The starting design is a 93-residue minibinder that rests two of its helices against a winged helix-turn-helix transcriptional regulator. All structures and outcomes here are computed predictions, and none has been tested experimentally.

Target: MKKIKYGAFCELYGKSLRNRALEYVLELNRLDFAVGDLAREIGISRPKAYQIIGELEKEELVRKSRIVGGTQLYVLNETDGRVKILRKAFRECLKSVMEYHEAGKIALSA

Starting design: SDQLDYYGDRVHLILEKKLALESDPEVRRLYRDLIRANARVVRVYNDPDSSDAERRRALREFQEAHQALVNGAGPDPDFDLIIAPFVFVVQQN

Folding the sequences together gives this model.
């Protein structure tokens, strides 16, 4: 059985497959991706990945970027206001990882 | 640990995508060097038999490869945001 790994964004906002897919897209930032690659990398089925990315596209959180070898690629829709909010939240989630480690390190070094 | 594996995998994923888009042979070499250094950090820190010296060397070589990439390709603040939690998690192990 494949184990799905969740990052700091999913730890805060919920360990749903939709949130894990959003986390993957946010991690890539301006880099585009194929839906099949997303499915493989986060450990979900291709039909589920297409369903989620289709929903995110309909919501305008991701957009089509380019076609490579007959495969449609997608990317974070950077101009969307909700995407801007999600990017800020994602950055803060990553910073909190370092803050928790720094707090523990400070206690030991004192 | 799960956090070490997670952030190591994220650094690896992003490096492979950046390498795939890069045409400059020297910058491609810097990406490949960092990919190898990243894999070594993950392997060494997950191996309970690795010495402290081996661990320190693996992390030092990763940070040196990262700096070489910055010097050769310029800084990338978005990527550095992914690297930072990886390095911090590594240092906690």
């Amino acid at each position: 059985m494949k184990k799905i790994k969740y990052g700091a964004f999913c730890e805060l906002y919920g360990k749903s497959l939709r949130n894990r897919a959003l986390e993957y897209v946010l991690e890539l930032n301006r880099l585009d991706f194929a839906v099949g690659d997303l499915a493989r990398e986060i450990g979900i089925s291709r039909p589920k990945a297409y369903q989620i990315i289709g929903e995110l596209e309909k919501e305008e959180l991701v957009r089509k970027s380019r076609i490579v070898g007959g495969t449609q690629l997608y990317v974070l829709n950077e101009t969307d206001g909700r995407v801007k909010i999600l990017r800020k939240a994602f950055r803060e989630c990553l910073k909190s990882v370092m803050e928790y480690h720094e707090a523990g390190k400070i206690a030991l070094s004192a | 640990s799960d956090q070490l594996d997670y952030y190591g995998d994220r650094v690896h994923l992003i490096l492979e995508k950046k390498l795939a888009l890069e045409s400059d042979p020297e910058v491609r070499r810097l990406y490949r060097d960092l990919i190898r250094a990243n894999a070594r950090v993950v392997r060494v820190y997950n191996d309970p038999d690795s010495s402290d010296a081996e661990r320190r060397r693996a992390l030092r070589e990763f940070q040196e490869a990262h700096q070489a990439l910055v010097n050769g390709a310029g800084p990338d603040p978005d990527f550095d945001l992914i690297i930072a939690p990886f390095v911090f998690v590594v240092q906690q192990n």

On binder helix 1, Tyr6 lies along the target's Lys5 to Gly7 loop, Arg10 pairs with target Glu27, and Leu13 and Lys17 meet a patch around target Leu28. On helix 4, Asp78 makes polar contacts, while Leu81, Ile82, Ala84, Pro85 and Phe88 cover a nonpolar stripe formed by the target's Phe90, Leu94, Val97 and Met98.

Each round edits the parent sequence, meaning the best design so far. An edit is carried forward only if it improves predicted binding.

## Round 1: Asp5

We begin with tryptophan in place of Asp5, a helix 1 residue that only grazes target Lys5. Compared with the parent sequence, the variant shows no change in predicted affinity. Tryptophan makes the same glancing contact, so its large ring probably finds little surface to bury.

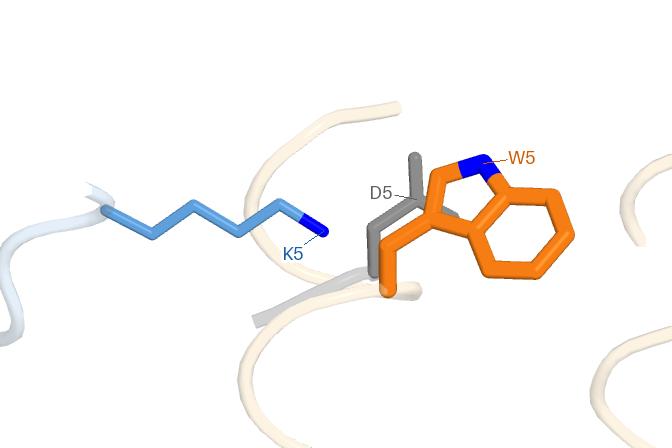
Tryptophan (orange) in place of Asp5 (gray), with target Lys5 (blue). These views use one predicted model apiece and draw its polar contacts as dashes; the description keeps to bonds found in a majority of the models.

## Round 2: Val90

Next comes alanine in place of Val90, on helix 4, which has no stable contact with the target. Given this edit, the variant is expected to surpass the parent sequence in binding, and it becomes the new parent. Alanine makes no stable contact either, and binder Phe88 loses its contact with target Glu102. The contacts do not explain the gain.

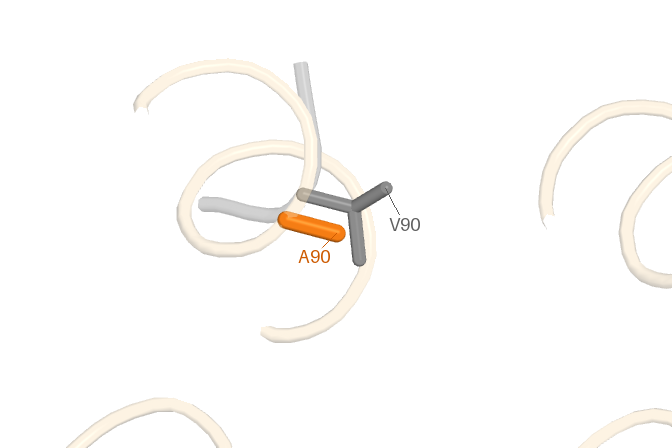
Alanine in place of Val90, with no target residue near enough to draw.

## Round 3: Ile82

The edit is alanine in place of Ile82, which rests against target Phe90 from helix 4. Checked in silico, it looks like a wash. Alanine loses that contact, while binder Pro85 picks up target Leu94, which may compensate.

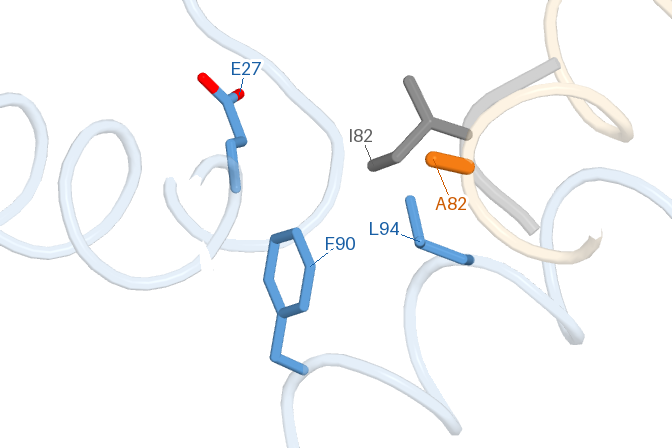
Alanine in place of Ile82, with target Glu27, Phe90 and Leu94.

## Round 4: Pro77

Consider glutamate in place of Pro77, a helix 4 residue without a lasting target contact. Relative to the parent sequence, predicted affinity is unchanged. Glutamate forms a salt bridge with target Arg91, but binder Asp78 no longer sits snugly against target Asn29. The two effects may cancel.

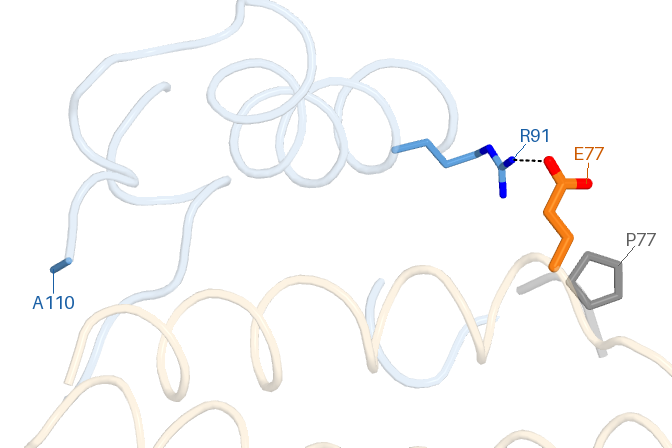
Glutamate in place of Pro77, with target Arg91 and Ala110.

## Round 5: Ile82

Now take valine in place of Ile82, shortening the side chain that meets target Phe90. The variant is expected to fall short of the parent sequence in binding. Valine loses Phe90 and only brushes target Glu27. Since alanine loses Phe90 without penalty, that loss alone cannot explain the result.

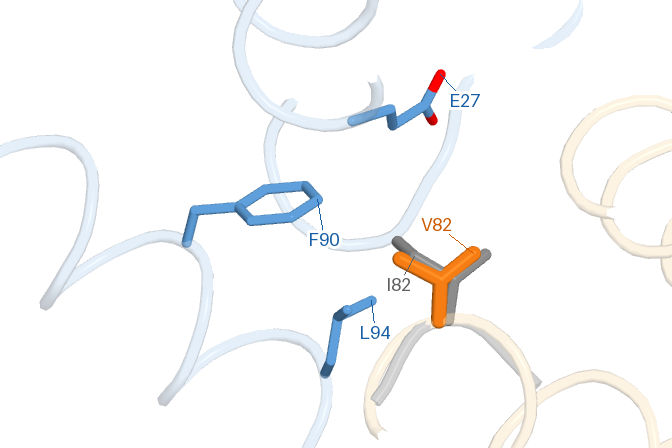
Valine in place of Ile82, with target Glu27, Phe90 and Leu94.

## Round 6: Ala84

This round puts valine in place of Ala84, which sits against target Met98 from helix 4. In silico, it looks like a downgrade. Although larger, valine holds no stable target contact. Its branched side chain may fit poorly here, and it generally suits a helix less well than alanine.

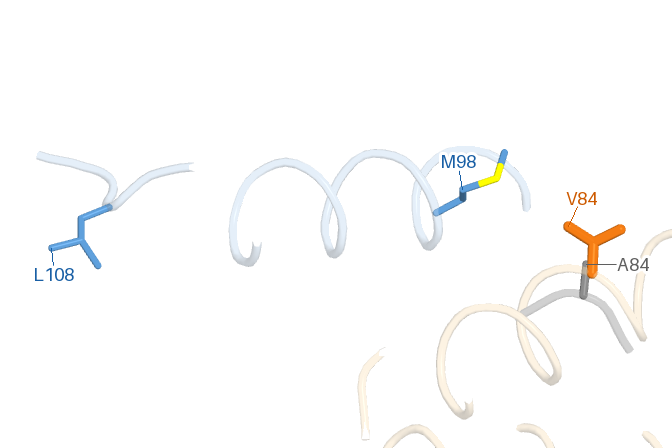
Valine in place of Ala84, with target Met98 and Leu108.

## Round 7: Gln92

Near the end of helix 4, serine goes in place of Gln92, which leans on target His101. Compared with the parent sequence, computed affinity does not change. The shorter serine gives up the contact, suggesting that it contributes little.

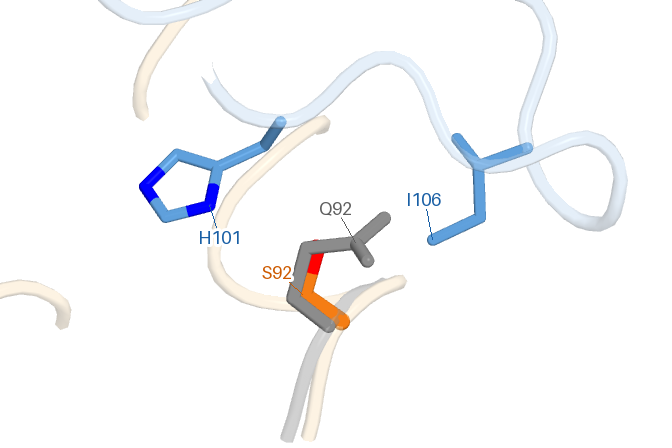
Serine in place of Gln92, with target His101 and Ile106.

## Round 8: Tyr7

On helix 1, lysine goes in place of Tyr7, which lightly touches target Ala8, Leu94 and Val97. The variant is expected to fall far short of the parent sequence in binding. No reliable bound arrangement emerges, so its contacts cannot be read. A plausible cause is the cost of bringing a charge into a nonpolar patch that suits an aromatic ring.

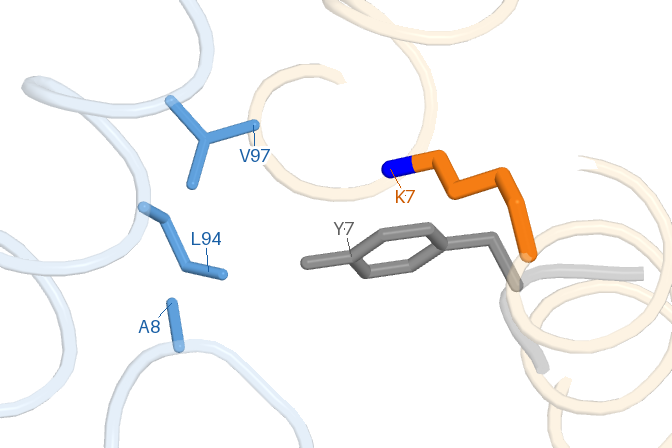
Lysine in place of Tyr7, with target Ala8, Leu94 and Val97.

## Round 9: Tyr6

The edit is leucine in place of binder Tyr6, which lies against the target's Lys5, Tyr6 and Gly7 and hydrogen bonds to its Arg20 and Glu27. Checked computationally, this looks like a downgrade. Leucine only skims the loop, and binder Asp78 loses its packing against target Asn29. The site probably benefits from both the broad ring and the hydroxyl that leucine lacks.

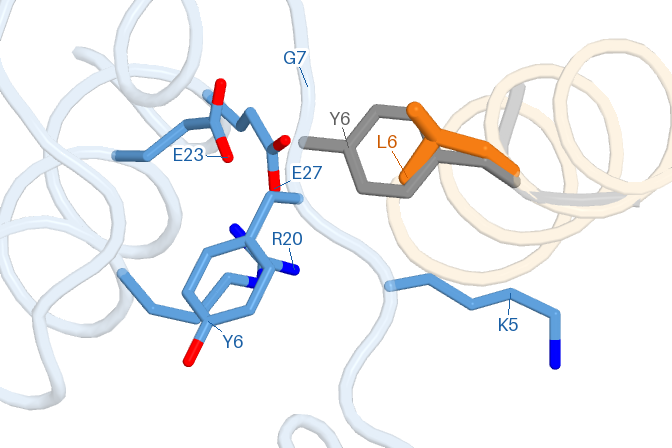
Leucine in place of binder Tyr6, with target Lys5, Tyr6, Gly7, Arg20, Glu23 and Glu27.

## Round 10: Ile82

Here we have tyrosine in place of Ile82, the neighbor of target Phe90. Against the parent sequence, the variant shows a loss of predicted affinity. Tyrosine contacts target Glu27, Phe90 and Leu94, but binder Tyr6 loses its hydrogen bond to target Arg20. The bulky ring may disturb the polar network around Glu27, outweighing its added contacts.

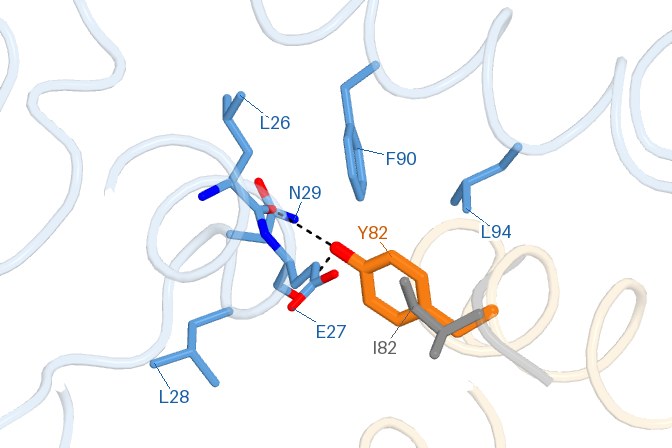
Tyrosine in place of Ile82, with target residues including Glu27, Phe90 and Leu94.

## Round 11: Gln92

Take histidine in place of Gln92, which touches target His101. The variant is expected to equal the parent sequence in binding. Histidine keeps that contact and adds target Lys105. As with serine, contacts at this end of the helix seem to matter little.

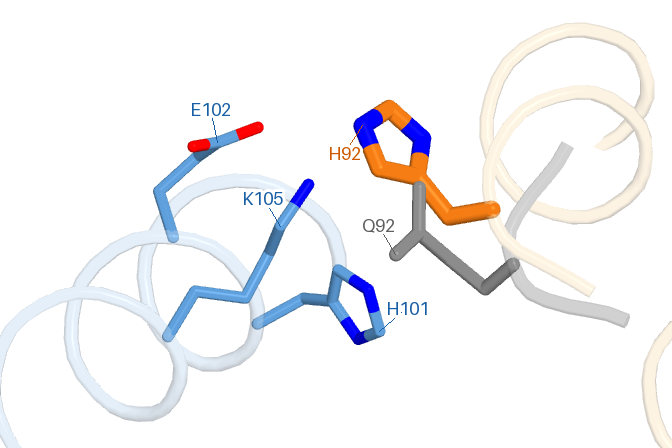
Histidine in place of Gln92, with target His101, Glu102 and Lys105.

## Round 12: Ala84

Phenylalanine goes in place of Ala84, whose methyl group meets target Met98. In silico, the result looks like a weaker binder. The ring still contacts Met98, but binder Leu81 loses target Leu94. Together with the valine result, this suggests that a small residue here lets helix 4 seat better.

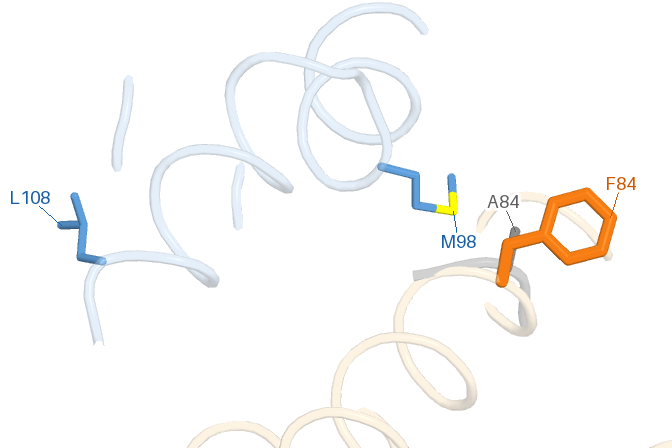
Phenylalanine in place of Ala84, with target Met98 and Leu108.

## Round 13: Lys17

On helix 1, arginine goes in place of Lys17, which lies across target Leu28 and Leu31 and hydrogen bonds to the backbone of target Asp32. Compared with the parent sequence, modelled affinity drops. Arginine trades these contacts for a hydrogen bond to target Tyr24 and a salt bridge with target Asp37. The charge is the same, so lysine's particular fit is probably what counts.

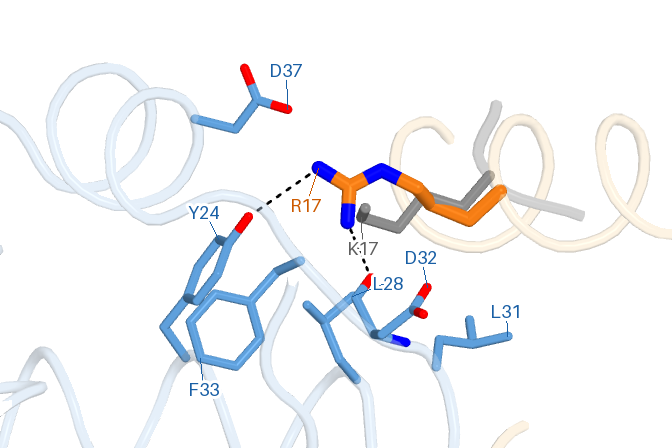
Arginine in place of Lys17, with target Tyr24, Leu28, Leu31, Asp32, Phe33 and Asp37.

## Round 14: Phe88

The edit is tyrosine in place of Phe88, which covers target Met98 from helix 4. The variant is expected to match the parent sequence in binding. Tyrosine keeps the same contact, and its hydroxyl apparently finds no useful partner.

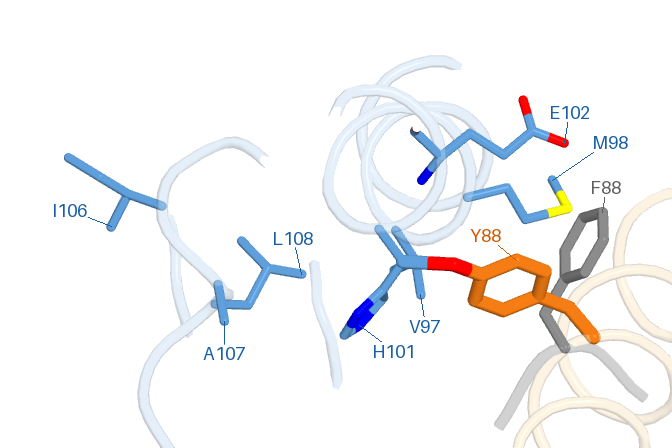
Tyrosine in place of Phe88, with target residues including Val97, Met98, His101 and Glu102.

## Round 15: Arg10

Consider alanine in place of Arg10, a helix 1 residue that forms salt bridges with target Glu27 and Glu41 while lying near the positive target Arg20. Checked in silico, this looks like an upgrade, and the edit joins the parent sequence.

Alanine scarcely reaches Glu27. Elsewhere, binder Asp2 pairs with target Lys3, binder Asp5 settles against target Lys5, and binder Tyr6 meets target Glu23. Tyr6 also loses its hydrogen bond to target Arg20, and binder Asp78 its packing against target Asn29. Relief of charge repulsion, along with these shifts, may outweigh the lost salt bridges.

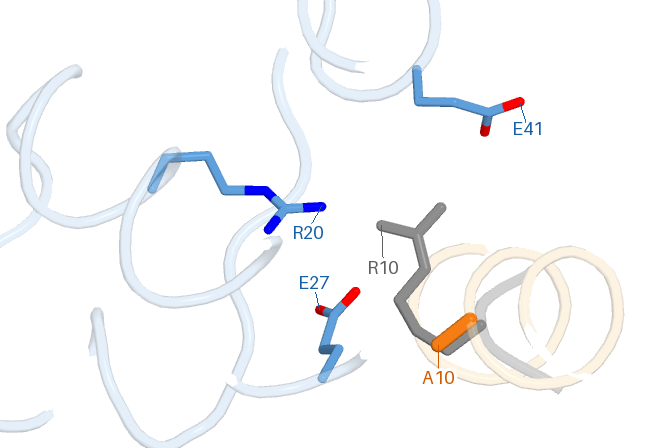
Alanine in place of Arg10, with target Arg20, Glu27 and Glu41.

## Round 16: Pro85

Within helix 4, phenylalanine goes in place of Pro85, which rests on target Val97. Compared with the parent sequence, the variant shows a large gain in predicted affinity and becomes the new parent.

The ring reaches target Ala8, Leu94, Val97 and Met98. Binder Tyr6 gains hydrogen bonds to target Arg20 and Glu23, and binder Tyr7 meets target Gly7, while binder Asp5 and Ala84 lose their packing against target Lys5 and Met98, respectively. Burying the nonpolar patch is the likely benefit, and removing proline may also steady the helix.

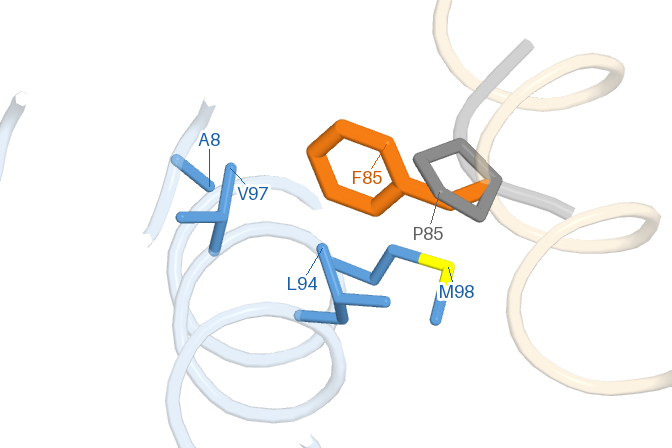
Phenylalanine in place of Pro85, with target Ala8, Leu94, Val97 and Met98.

## Round 17: Phe88

Valine goes in place of Phe88, which now touches target Val97, Met98 and His101. The variant is expected to equal the parent sequence in binding, so phenylalanine stays. Valine retains Met98 and His101, while binder Gln92 loses its hydrogen bond to His101. A smaller nonpolar residue may suffice because binder Phe85 also covers Val97.

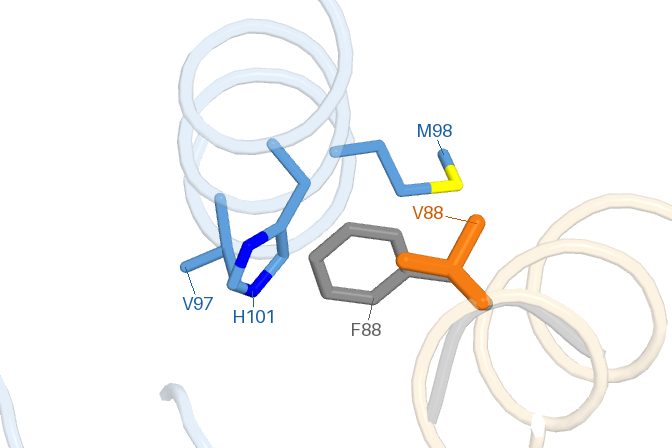
Valine in place of Phe88, with target Val97, Met98 and His101.

## What the predictions favor

The best design carries alanine in place of Val90, alanine in place of Arg10 and phenylalanine in place of Pro85. It is predicted to bind far better than the start, with a confidently modelled interface.

Final design: SDQLDYYGDAVHLILEKKLALESDPEVRRLYRDLIRANARVVRVYNDPDSSDAERRRALREFQEAHQALVNGAGPDPDFDLIIAFFVFVAQQN

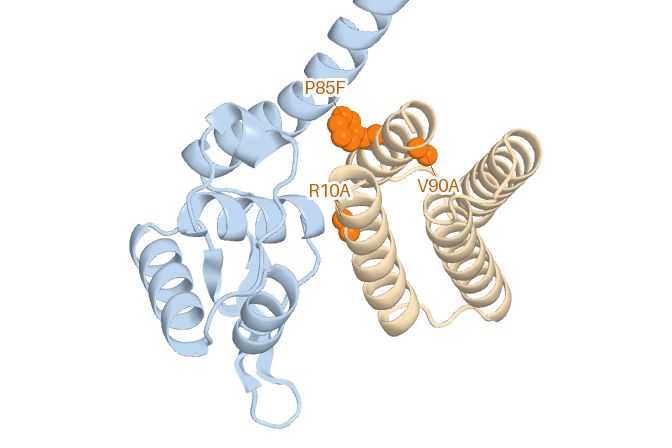
The final complex, with the target pale blue, the binder pale orange and side chains that differ from the start as orange spheres.

On binder helix 4, the predictions favor a large nonpolar ring at position 85 to cover the target's Ala8, Leu94, Val97 and Met98. Leu81 and Ile82 extend the nonpolar face, and position 84 does best with a small side chain. Position 82 tolerates alanine but not valine or tyrosine, whereas position 88 accepts phenylalanine, tyrosine or valine. Alanine is favored at 90 for reasons the contacts do not reveal.

On helix 1, they favor tyrosine at 6 for loop packing and hydrogen bonds, tyrosine at 7 beside the nonpolar patch, alanine over arginine at 10, and lysine at 17, which joins Leu13 around target Leu28. The predictions argue against a positive charge at 7 or 10, leucine at 6, arginine at 17 and added bulk at 84. Extra contacts from binder positions 77 and 92 bring no predicted gain.